# Side-chain swaps in a minibinder against bacterial ribosomal protein uL18

The binder covered the exposed face of the β-sheet of bacterial large ribosomal subunit protein uL18, together with the loops and helices at its rim. Tyrosines and a glutamine lay at the centre of this surface, surrounded by charged residues and small nonpolar patches. Every structure and binding outcome described here was predicted by computation rather than measured.

Target sequence: MVSKVSVTRRAGRVRRKLKAVATERPRLSVYRSSKHIYAQVIDDVKGHTLAAASSLDKDLREKLKTGADVDAAGVVGKLIAERAKKAGIDKVVFDRGPYIYHGRVKALADAAREGGLEF

Starting binder sequence: SEELKRELKELIEEIKEVAKRKGYDLDVFLRERKYESGFGIIHILFVVEFPSGNHEMIPLFANEGDEDARYELAIELSERYKKWLEEVNQ

Predicted structure:
Amino acid sequence: MVSKVSVTRRAGRVRRKLKAVATERPRLSVYRSSKHIYAQVIDDVKGHTLAAASSLDKDLREKLKTGADVDAAGVVGKLIAERAKKAGIDKVVFDRGPYIYHGRVKALADAAREGGLEF
Amino acid sequence: SEELKRELKELIEEIKEVAKRKGYDLDVFLRERKYESGFGIIHILFVVEFPSGNHEMIPLFANEGDEDARYELAIELSERYKKWLEEVNQ
Repeated sequence: MVSKVSVTRRAGRVRRKLKAVATERPRLSVYRSSKHIYAQVIDDVKGHTLAAASSLDKDLREKLKTGADVDAAGVVGKLIAERAKKAGIDKVVFDRGPYIYHGRVKALADAAREGGLEF
Repeated sequence: SEELKRELKELIEEIKEVAKRKGYDLDVFLRERKYESGFGIIHILFVVEFPSGNHEMIPLFANEGDEDARYELAIELSERYKKWLEEVNQ
């Protein structure tokens, strides 16, 4: 049912809206829980994650004592910057979500900047 | 579309309850973003532990104004949950 004329018209309208926002930088989005911290670099235009990193990554599990502290946030920040650069991304908009810019969120952002992301 | 958003939140709460009951780590985040152009996006980040001990970080996206895309998001979340549930029902 969803493959019909309605979908075609909607796709055309979506492309026009995507073009209208095409100059926007990808978004470095931060999520956290009591146990872990997560980061994504997101292309909102295409609806894609371009790079992701978290305290759950296998690359980090052996290095981290916990996913819940400022040190873990810094390690994740460095890793997301590295992965974003491999994907050709050097400029982002920082999205702290509903979190205050301090503690783990700030540590992640600071490390991402040190890793070469501009925001 | 408030009905679909309510259904998504109810599914997310069910997933969290099942994961807690079975002793698996799970984080689910739902965020919306609107631009001045009227373009909006729904983003779900589904982080789930599998029986192997591995975690997956599964992003799901939909254009908020696209009813078909929102419906497909709900279907994909349900399918990912069903697959996870089959793996954890031992």

The 90-residue binder presented three strands to the target. Its Phe29, Arg31, His43 and Leu45 gathered around target Tyr31, while its Phe61 rested against target Ile42, Gly47 and His48. At each step, a script applied several swaps to the baseline, the best design up to that point, so the effect of any single swap could only be inferred.

## Step 1: D27H and V47F

Binder Asp27, in the first strand, hydrogen-bonded to target Ser33 and Tyr38, and binder Val47, in the second, lay against the same tyrosine. The swaps brought a large predicted loss and were discarded. The variant could not be placed reliably on the target. Two bulkier side chains may have crowded target Tyr38.

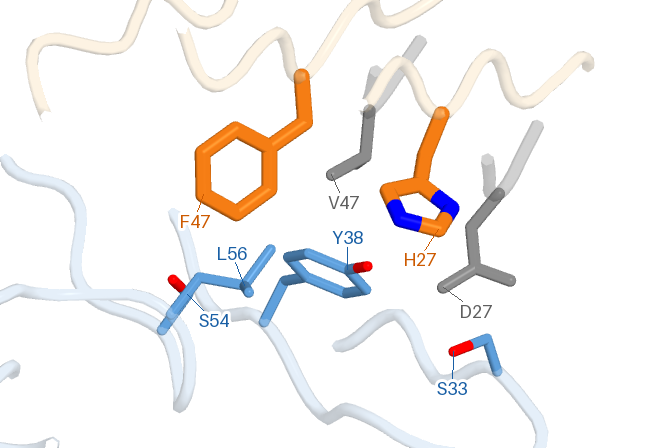
D27H and V47F near target Ser33 and Tyr38, with old side chains in gray, new ones in orange and target residues in blue. The close-ups each come from a single predicted structure, whose polar contacts are dashed; the discussion ignores those that don't recur across predictions.

## Step 2: R33K and H55F

Binder Arg33, in the first strand, formed a salt bridge with target Asp95 but sat near the like charge of target Arg27. Binder His55, in the third, touched target Leu56 and hydrogen-bonded to target Arg61. Computed binding went up, and both swaps entered the baseline.

The lysine lay against target Arg27 without the salt bridge, and the phenylalanine kept only the leucine contact. Weaker repulsion or a better nonpolar match may have outweighed the lost polar bonds.

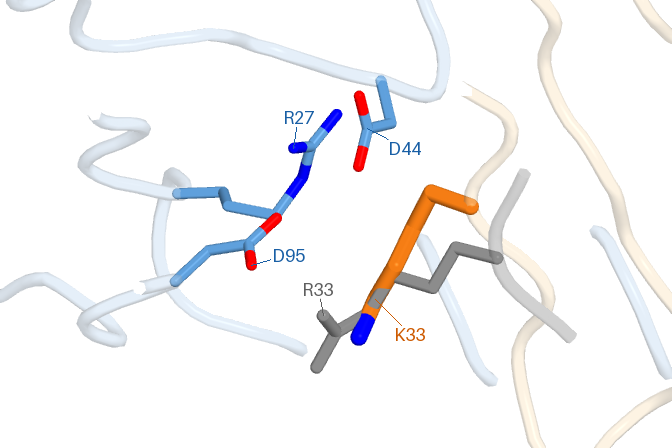
R33K beside target Arg27, Asp44 and Asp95.

## Step 3: S37N, P59S and E79K

Binder Ser37, in a loop, grazed target Ala20 and Val21, and binder Pro59, in the third strand, scarcely reached target Gln40 and Thr49. Glu79, in the binder's second helix, had no lasting contact. The variant was far superior by the score and became the baseline.

In a shifted pose, binder Asn37 hydrogen-bonded to the backbone of target Lys17 and touched target Val21, while binder Ser59 bonded to target Gln40. The new lysine found no steady partner. The added bonds may have helped, as may the removal of proline, which lacks the amide hydrogen used in strand pairing.

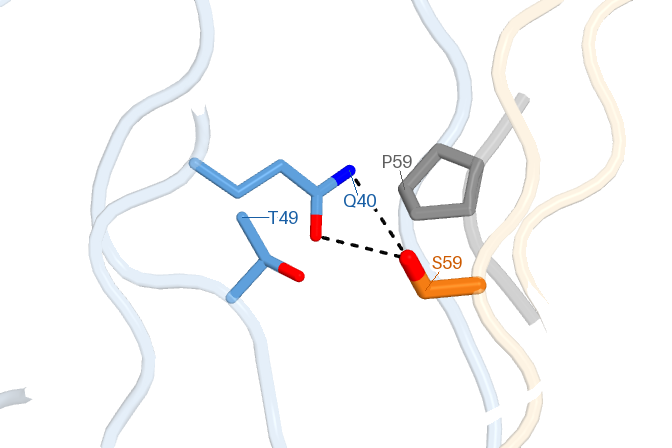
P59S with target Gln40 and Thr49.

## Step 4: D25E, K33Y and F55N

In the binder's first strand, Asp25 paired with target Lys35, and Lys33 lay near target Arg27. Binder Phe55 rested on target Leu56 and Asp57. These swaps were predicted to impair binding severely and were not kept.

The glutamate preserved the salt bridge, the tyrosine hydrogen-bonded to target Arg27 and Asp95, and the asparagine bonded to the backbone of target Leu56. The pose moved, and the new polar bonds perhaps failed to repay the loss of the phenyl ring.

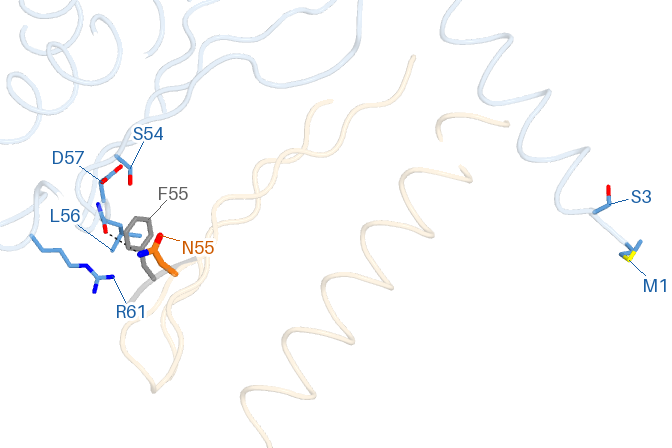
F55N among target Ser54, Leu56, Asp57 and Arg61.

## Step 5: F39I and F55R

Binder Phe39, in the second strand, touched target Leu18, while binder Phe55 met target Leu56 and Asp57. Computed binding went down, leaving the baseline unchanged. The isoleucine reached target Lys17 and Leu18 and the arginine still met target Leu56, but the backbone of binder Gly53 lost its bond to target Arg61. A positive charge may have been unwelcome near that target arginine.

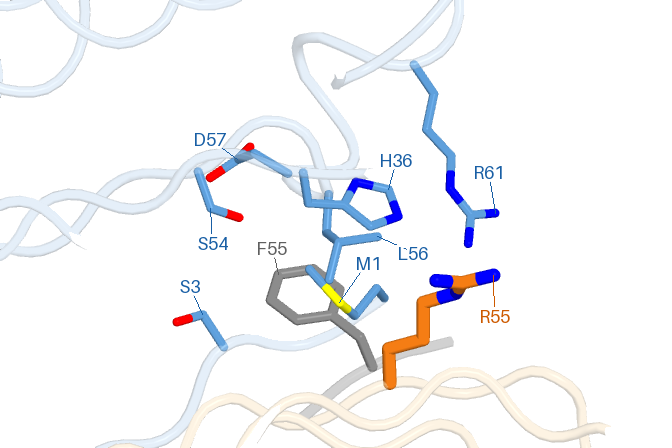
F55R with target Leu56, Asp57 and Arg61.

## Step 6: D25E and F29I

Binder Asp25 paired with target Lys35, and Phe29, further along the same binder strand, nestled against target Tyr31, Arg32 and Tyr38. Far inferior by the score, the variant was set aside. The salt bridge survived, but the isoleucine reached only target Tyr31. A broad, flat ring probably spanned the tyrosines in a way that a branched chain could not, although the glutamate may also have contributed.

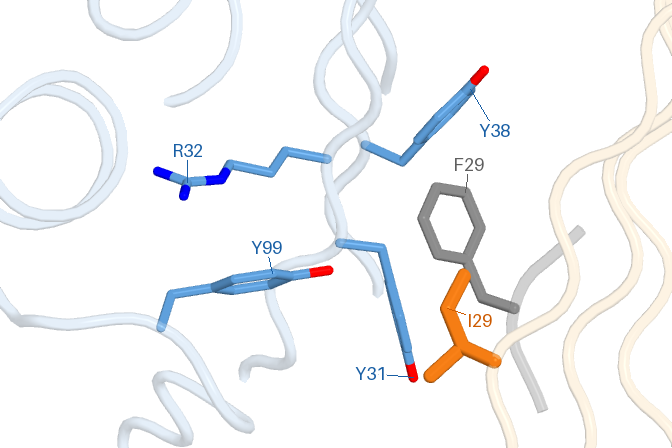
F29I against target Tyr31, Arg32, Tyr38 and Tyr99.

## Step 7: D27E, I41L and I58R

Binder Asp27 hydrogen-bonded to target Ser33 and Tyr38. Ile41, in the binder's second strand, touched target Asp44, and Ile58, in its third, brushed target Ser6. The combination was predicted to improve binding and was carried forward.

The glutamate lay against target Ser33 without the old hydrogen bonds, the leucine kept its predecessor's contact, and the arginine had no stable partner. As the pose adjusted, binder Lys33 gained a salt bridge to target Asp95. This may have helped, since contacts at the swapped positions did not explain the gain.

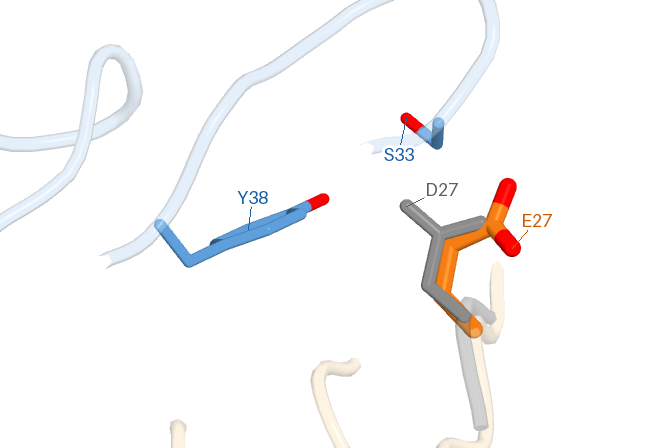
D27E beside target Ser33 and Tyr38.

## Step 8: E27D and F29G

Binder Glu27 touched target Ser33, and binder Phe29 spanned target Tyr31, Arg32 and Tyr38. The pair of swaps was expected to reduce affinity and was dropped. Aspartate recovered its hydrogen bonds, but glycine hardly reached target Tyr31. Binder Arg31 and His43 also lost their bonds to target Tyr99 and Tyr31, respectively, suggesting that the ring had helped hold the central interface in position.

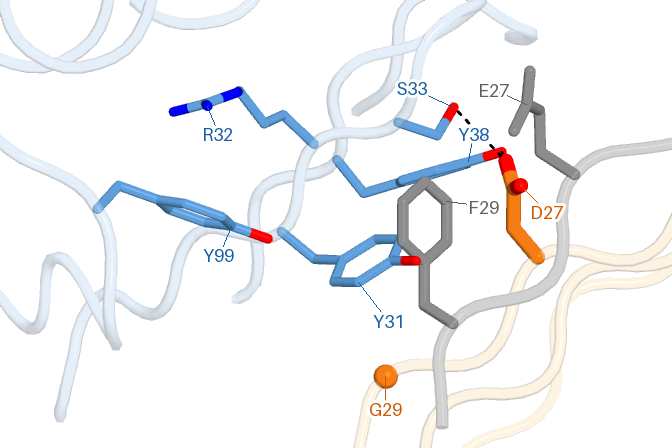
E27D and F29G with target Tyr31, Arg32, Ser33 and Tyr38.

## Step 9: F55R, M57V and N63Q

In the third strand, binder Phe55 and Met57 contacted target Leu56 and Tyr38, respectively. In the following loop, binder Asn63 hydrogen-bonded to the backbone of target Asp44 and Val45. The result was a predicted loss, and the baseline stood.

The arginine added a salt bridge to target Asp57 and the glutamine kept the backbone bonds, but the valine fell short of target Tyr38. That gap, the missing aromatic ring or the accompanying change of pose could have been responsible.

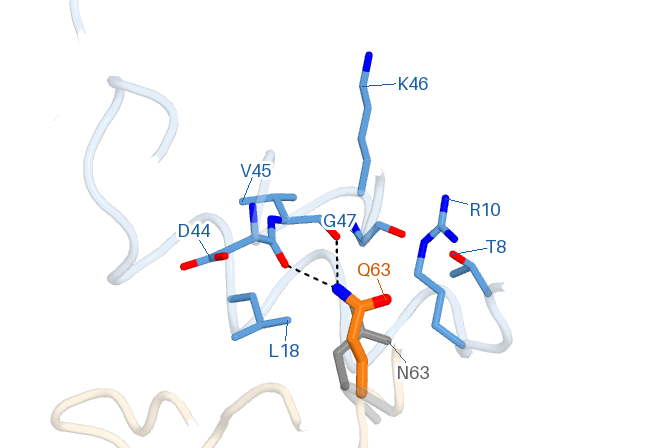
N63Q near target Leu18, Asp44 and Val45, with the old binder laid onto the new pose.

## Step 10: F29V, H43M and F61N

Binder Phe29 lay across the central tyrosines, and His43, in the binder's second strand, hydrogen-bonded to target Tyr31. Phe61, in its third, covered target Ile42, Gly47 and His48. Computed binding fell sharply, and the swaps were rejected. No dependable pose emerged, plausibly because removing all three rings took away too much packing surface.

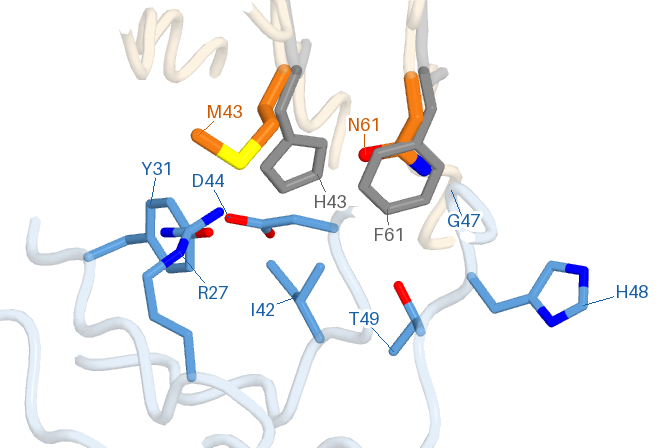
F61N and H43M near target Tyr31, Ile42, Gly47 and His48, with the variant laid onto the earlier design's pose.

## Step 11: R31Y and F39M

Binder Arg31, in the first strand, lay along target Tyr31 and hydrogen-bonded to target Tyr99 and the backbone of target Val30. Binder Phe39 touched target Val21, Asp44 and Val45. A large predicted loss followed, so neither swap was retained.

In the altered pose, the tyrosine met target Arg27 and the methionine met target Leu18. Tyrosine probably could not reproduce the reach and multiple hydrogen-bond donors of arginine, though the displaced packing at binder position 39 may also have mattered.

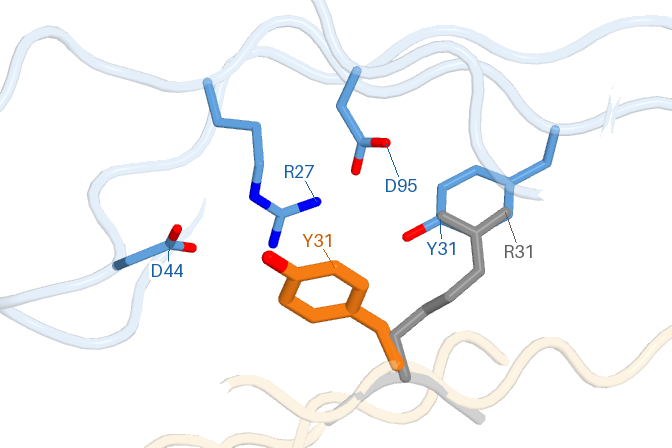
R31Y near target Arg27, Tyr31 and Asp95, with the old binder superposed on the new pose.

## Step 12: L41V and N63M

Binder Leu41 touched target Asp44, and binder Asn63 bonded to the backbone of target Asp44 and Val45. The variant was inferior by the score and was not adopted. The shorter valine lost steady contact, while the methionine lay against target Lys46 and Gly47 without hydrogen bonds. Binder Tyr35 also lost its bond to target Asp44, suggesting a looser hold on this target loop.

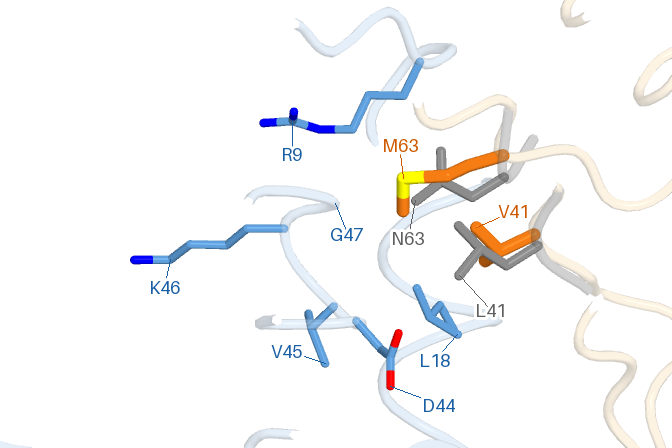
N63M and L41V near target Asp44, Val45, Lys46 and Gly47, with the old binder laid onto the new pose.

## Step 13: E49L and F55W

Binder Glu49, in the second strand, formed a salt bridge with target Arg61, and binder Phe55 rested on target Leu56. Computed binding was essentially unchanged, and the baseline was retained. Both new side chains touched target Leu56, and the tryptophan also reached target Met1, Ser3 and Asp57. Wider packing may have offset the lost salt bridge.

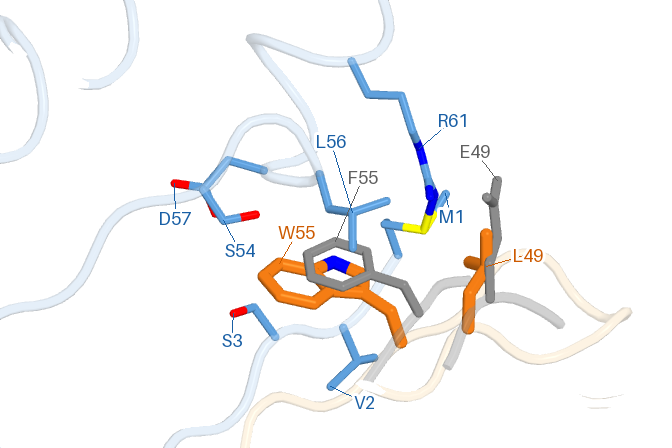
F55W and E49L among target Met1, Ser3, Leu56, Asp57 and Arg61.

## Step 14: E10R and H43Q

Glu10, in the binder's first helix, had no regular target partner, whereas binder His43 touched and hydrogen-bonded to target Tyr31. The variant was about level by the score and did not replace the baseline. The arginine remained outside the interface. The glutamine kept the tyrosine contacts and added a bond to target Gln40, so its amide apparently could stand in for the polar histidine ring.

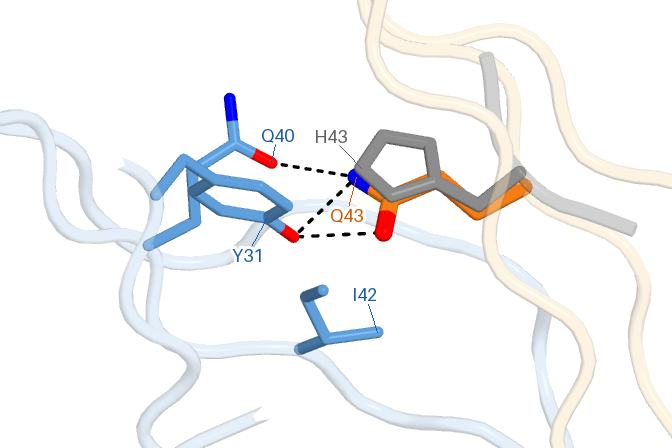
H43Q with target Tyr31, Gln40 and Ile42.

## Step 15: L45F, F61V and N63D

Binder Leu45, in the second strand, touched target Tyr31. Binder Phe61 covered the patch around target Ile42, and binder Asn63 bonded to the adjoining loop backbone. The swaps were expected to reduce affinity greatly and were discarded.

The new phenylalanine reached target Tyr31, Tyr38 and Gln40, but the pose shifted, with the valine leaving the patch and the aspartate moving to target Leu18. Valine was probably too small, and aspartate lacks the amide that lets asparagine donate hydrogen bonds.

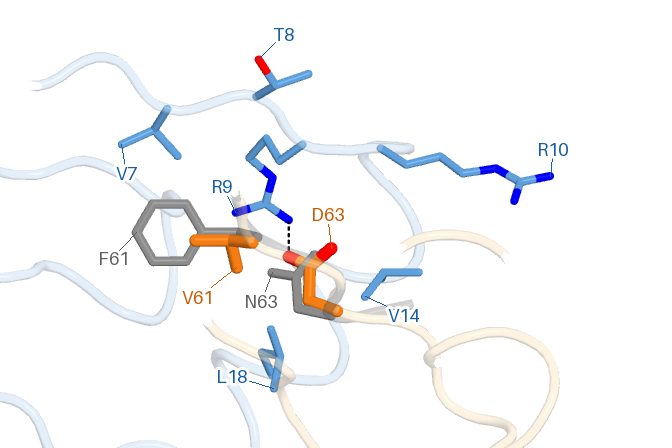
N63D and F61V near target Val7, Thr8 and Leu18, with the old binder superposed on the new pose.

## Step 16: D25H, R31K and F61R

Binder Asp25 paired with target Lys35, binder Arg31 bonded to target Val30 and Tyr99, and binder Phe61 lay on target Ile42, Gly47 and His48. Computed binding went down steeply, and the baseline again stood.

The histidine had no steady contact. In a changed pose, the lysine traded the old bonds for others to target Ser29 and Asp95, and the arginine bonded to target Thr8 and the backbone of target Gly47. These polar contacts apparently did not make up for the original bonds and aromatic packing.

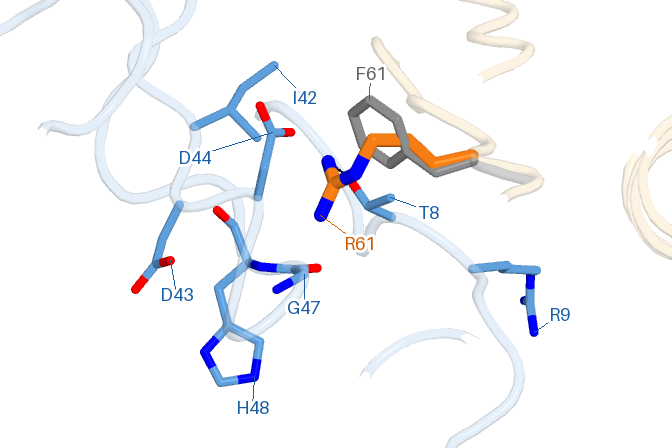
F61R near target Thr8, Ile42, Gly47 and His48, with the old binder laid onto the new pose.

## The design carrying D27E, R33K, S37N, I41L, H55F, I58R, P59S and E79K

The best design overall arose at step 7 and included the swaps from steps 2 and 3. It was far superior to the starting binder by the score, and its interface was predicted with confidence.

Final binder sequence: SEELKRELKELIEEIKEVAKRKGYDLEVFLREKKYENGFGLIHILFVVEFPSGNFEMRSLFANEGDEDARYELAIELSKRYKKWLEEVNQ

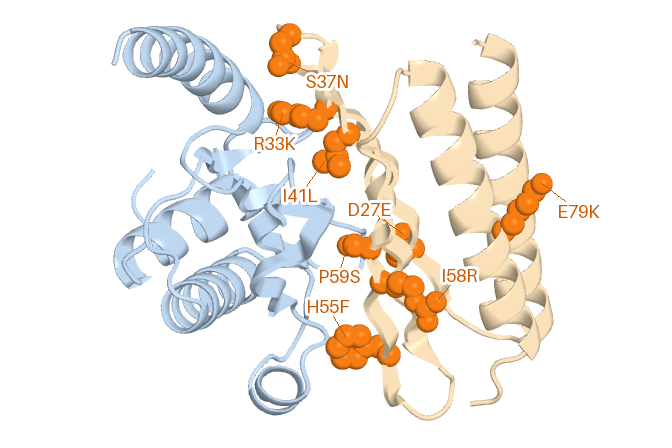
The whole final complex, with the target in pale blue, the binder in pale orange and side chains that differ from the start as orange spheres.

## What the predictions favored

The predictions favored phenylalanine at binder position 29, across target Tyr31 and Tyr38, and at position 61, over target Ile42, Gly47 and His48. They also favored arginine at binder position 31, reaching target Tyr99 and the Val30 backbone, and asparagine at position 63, bonded to the backbone of target Asp44 and Val45. Every variant that replaced one of these, or binder Asp25 or Phe39, showed a predicted loss, although none of those swaps was tested alone.

Other binder positions allowed some choice. Position 55 suited an aromatic ring against target Leu56, and position 43 accepted histidine or glutamine as a hydrogen-bond partner for target Tyr31. Asparagine at binder position 37 and serine at 59 supplied hydrogen bonds in the step with the largest predicted gain.

The predictions disfavored shrinking the aromatic anchors, placing asparagine or arginine at binder positions 55 and 61, and enlarging binder positions 27 and 47 together beside target Tyr38. Extra hydrogen bonds and salt bridges did not rescue computed binding in variants that gave up aromatic packing.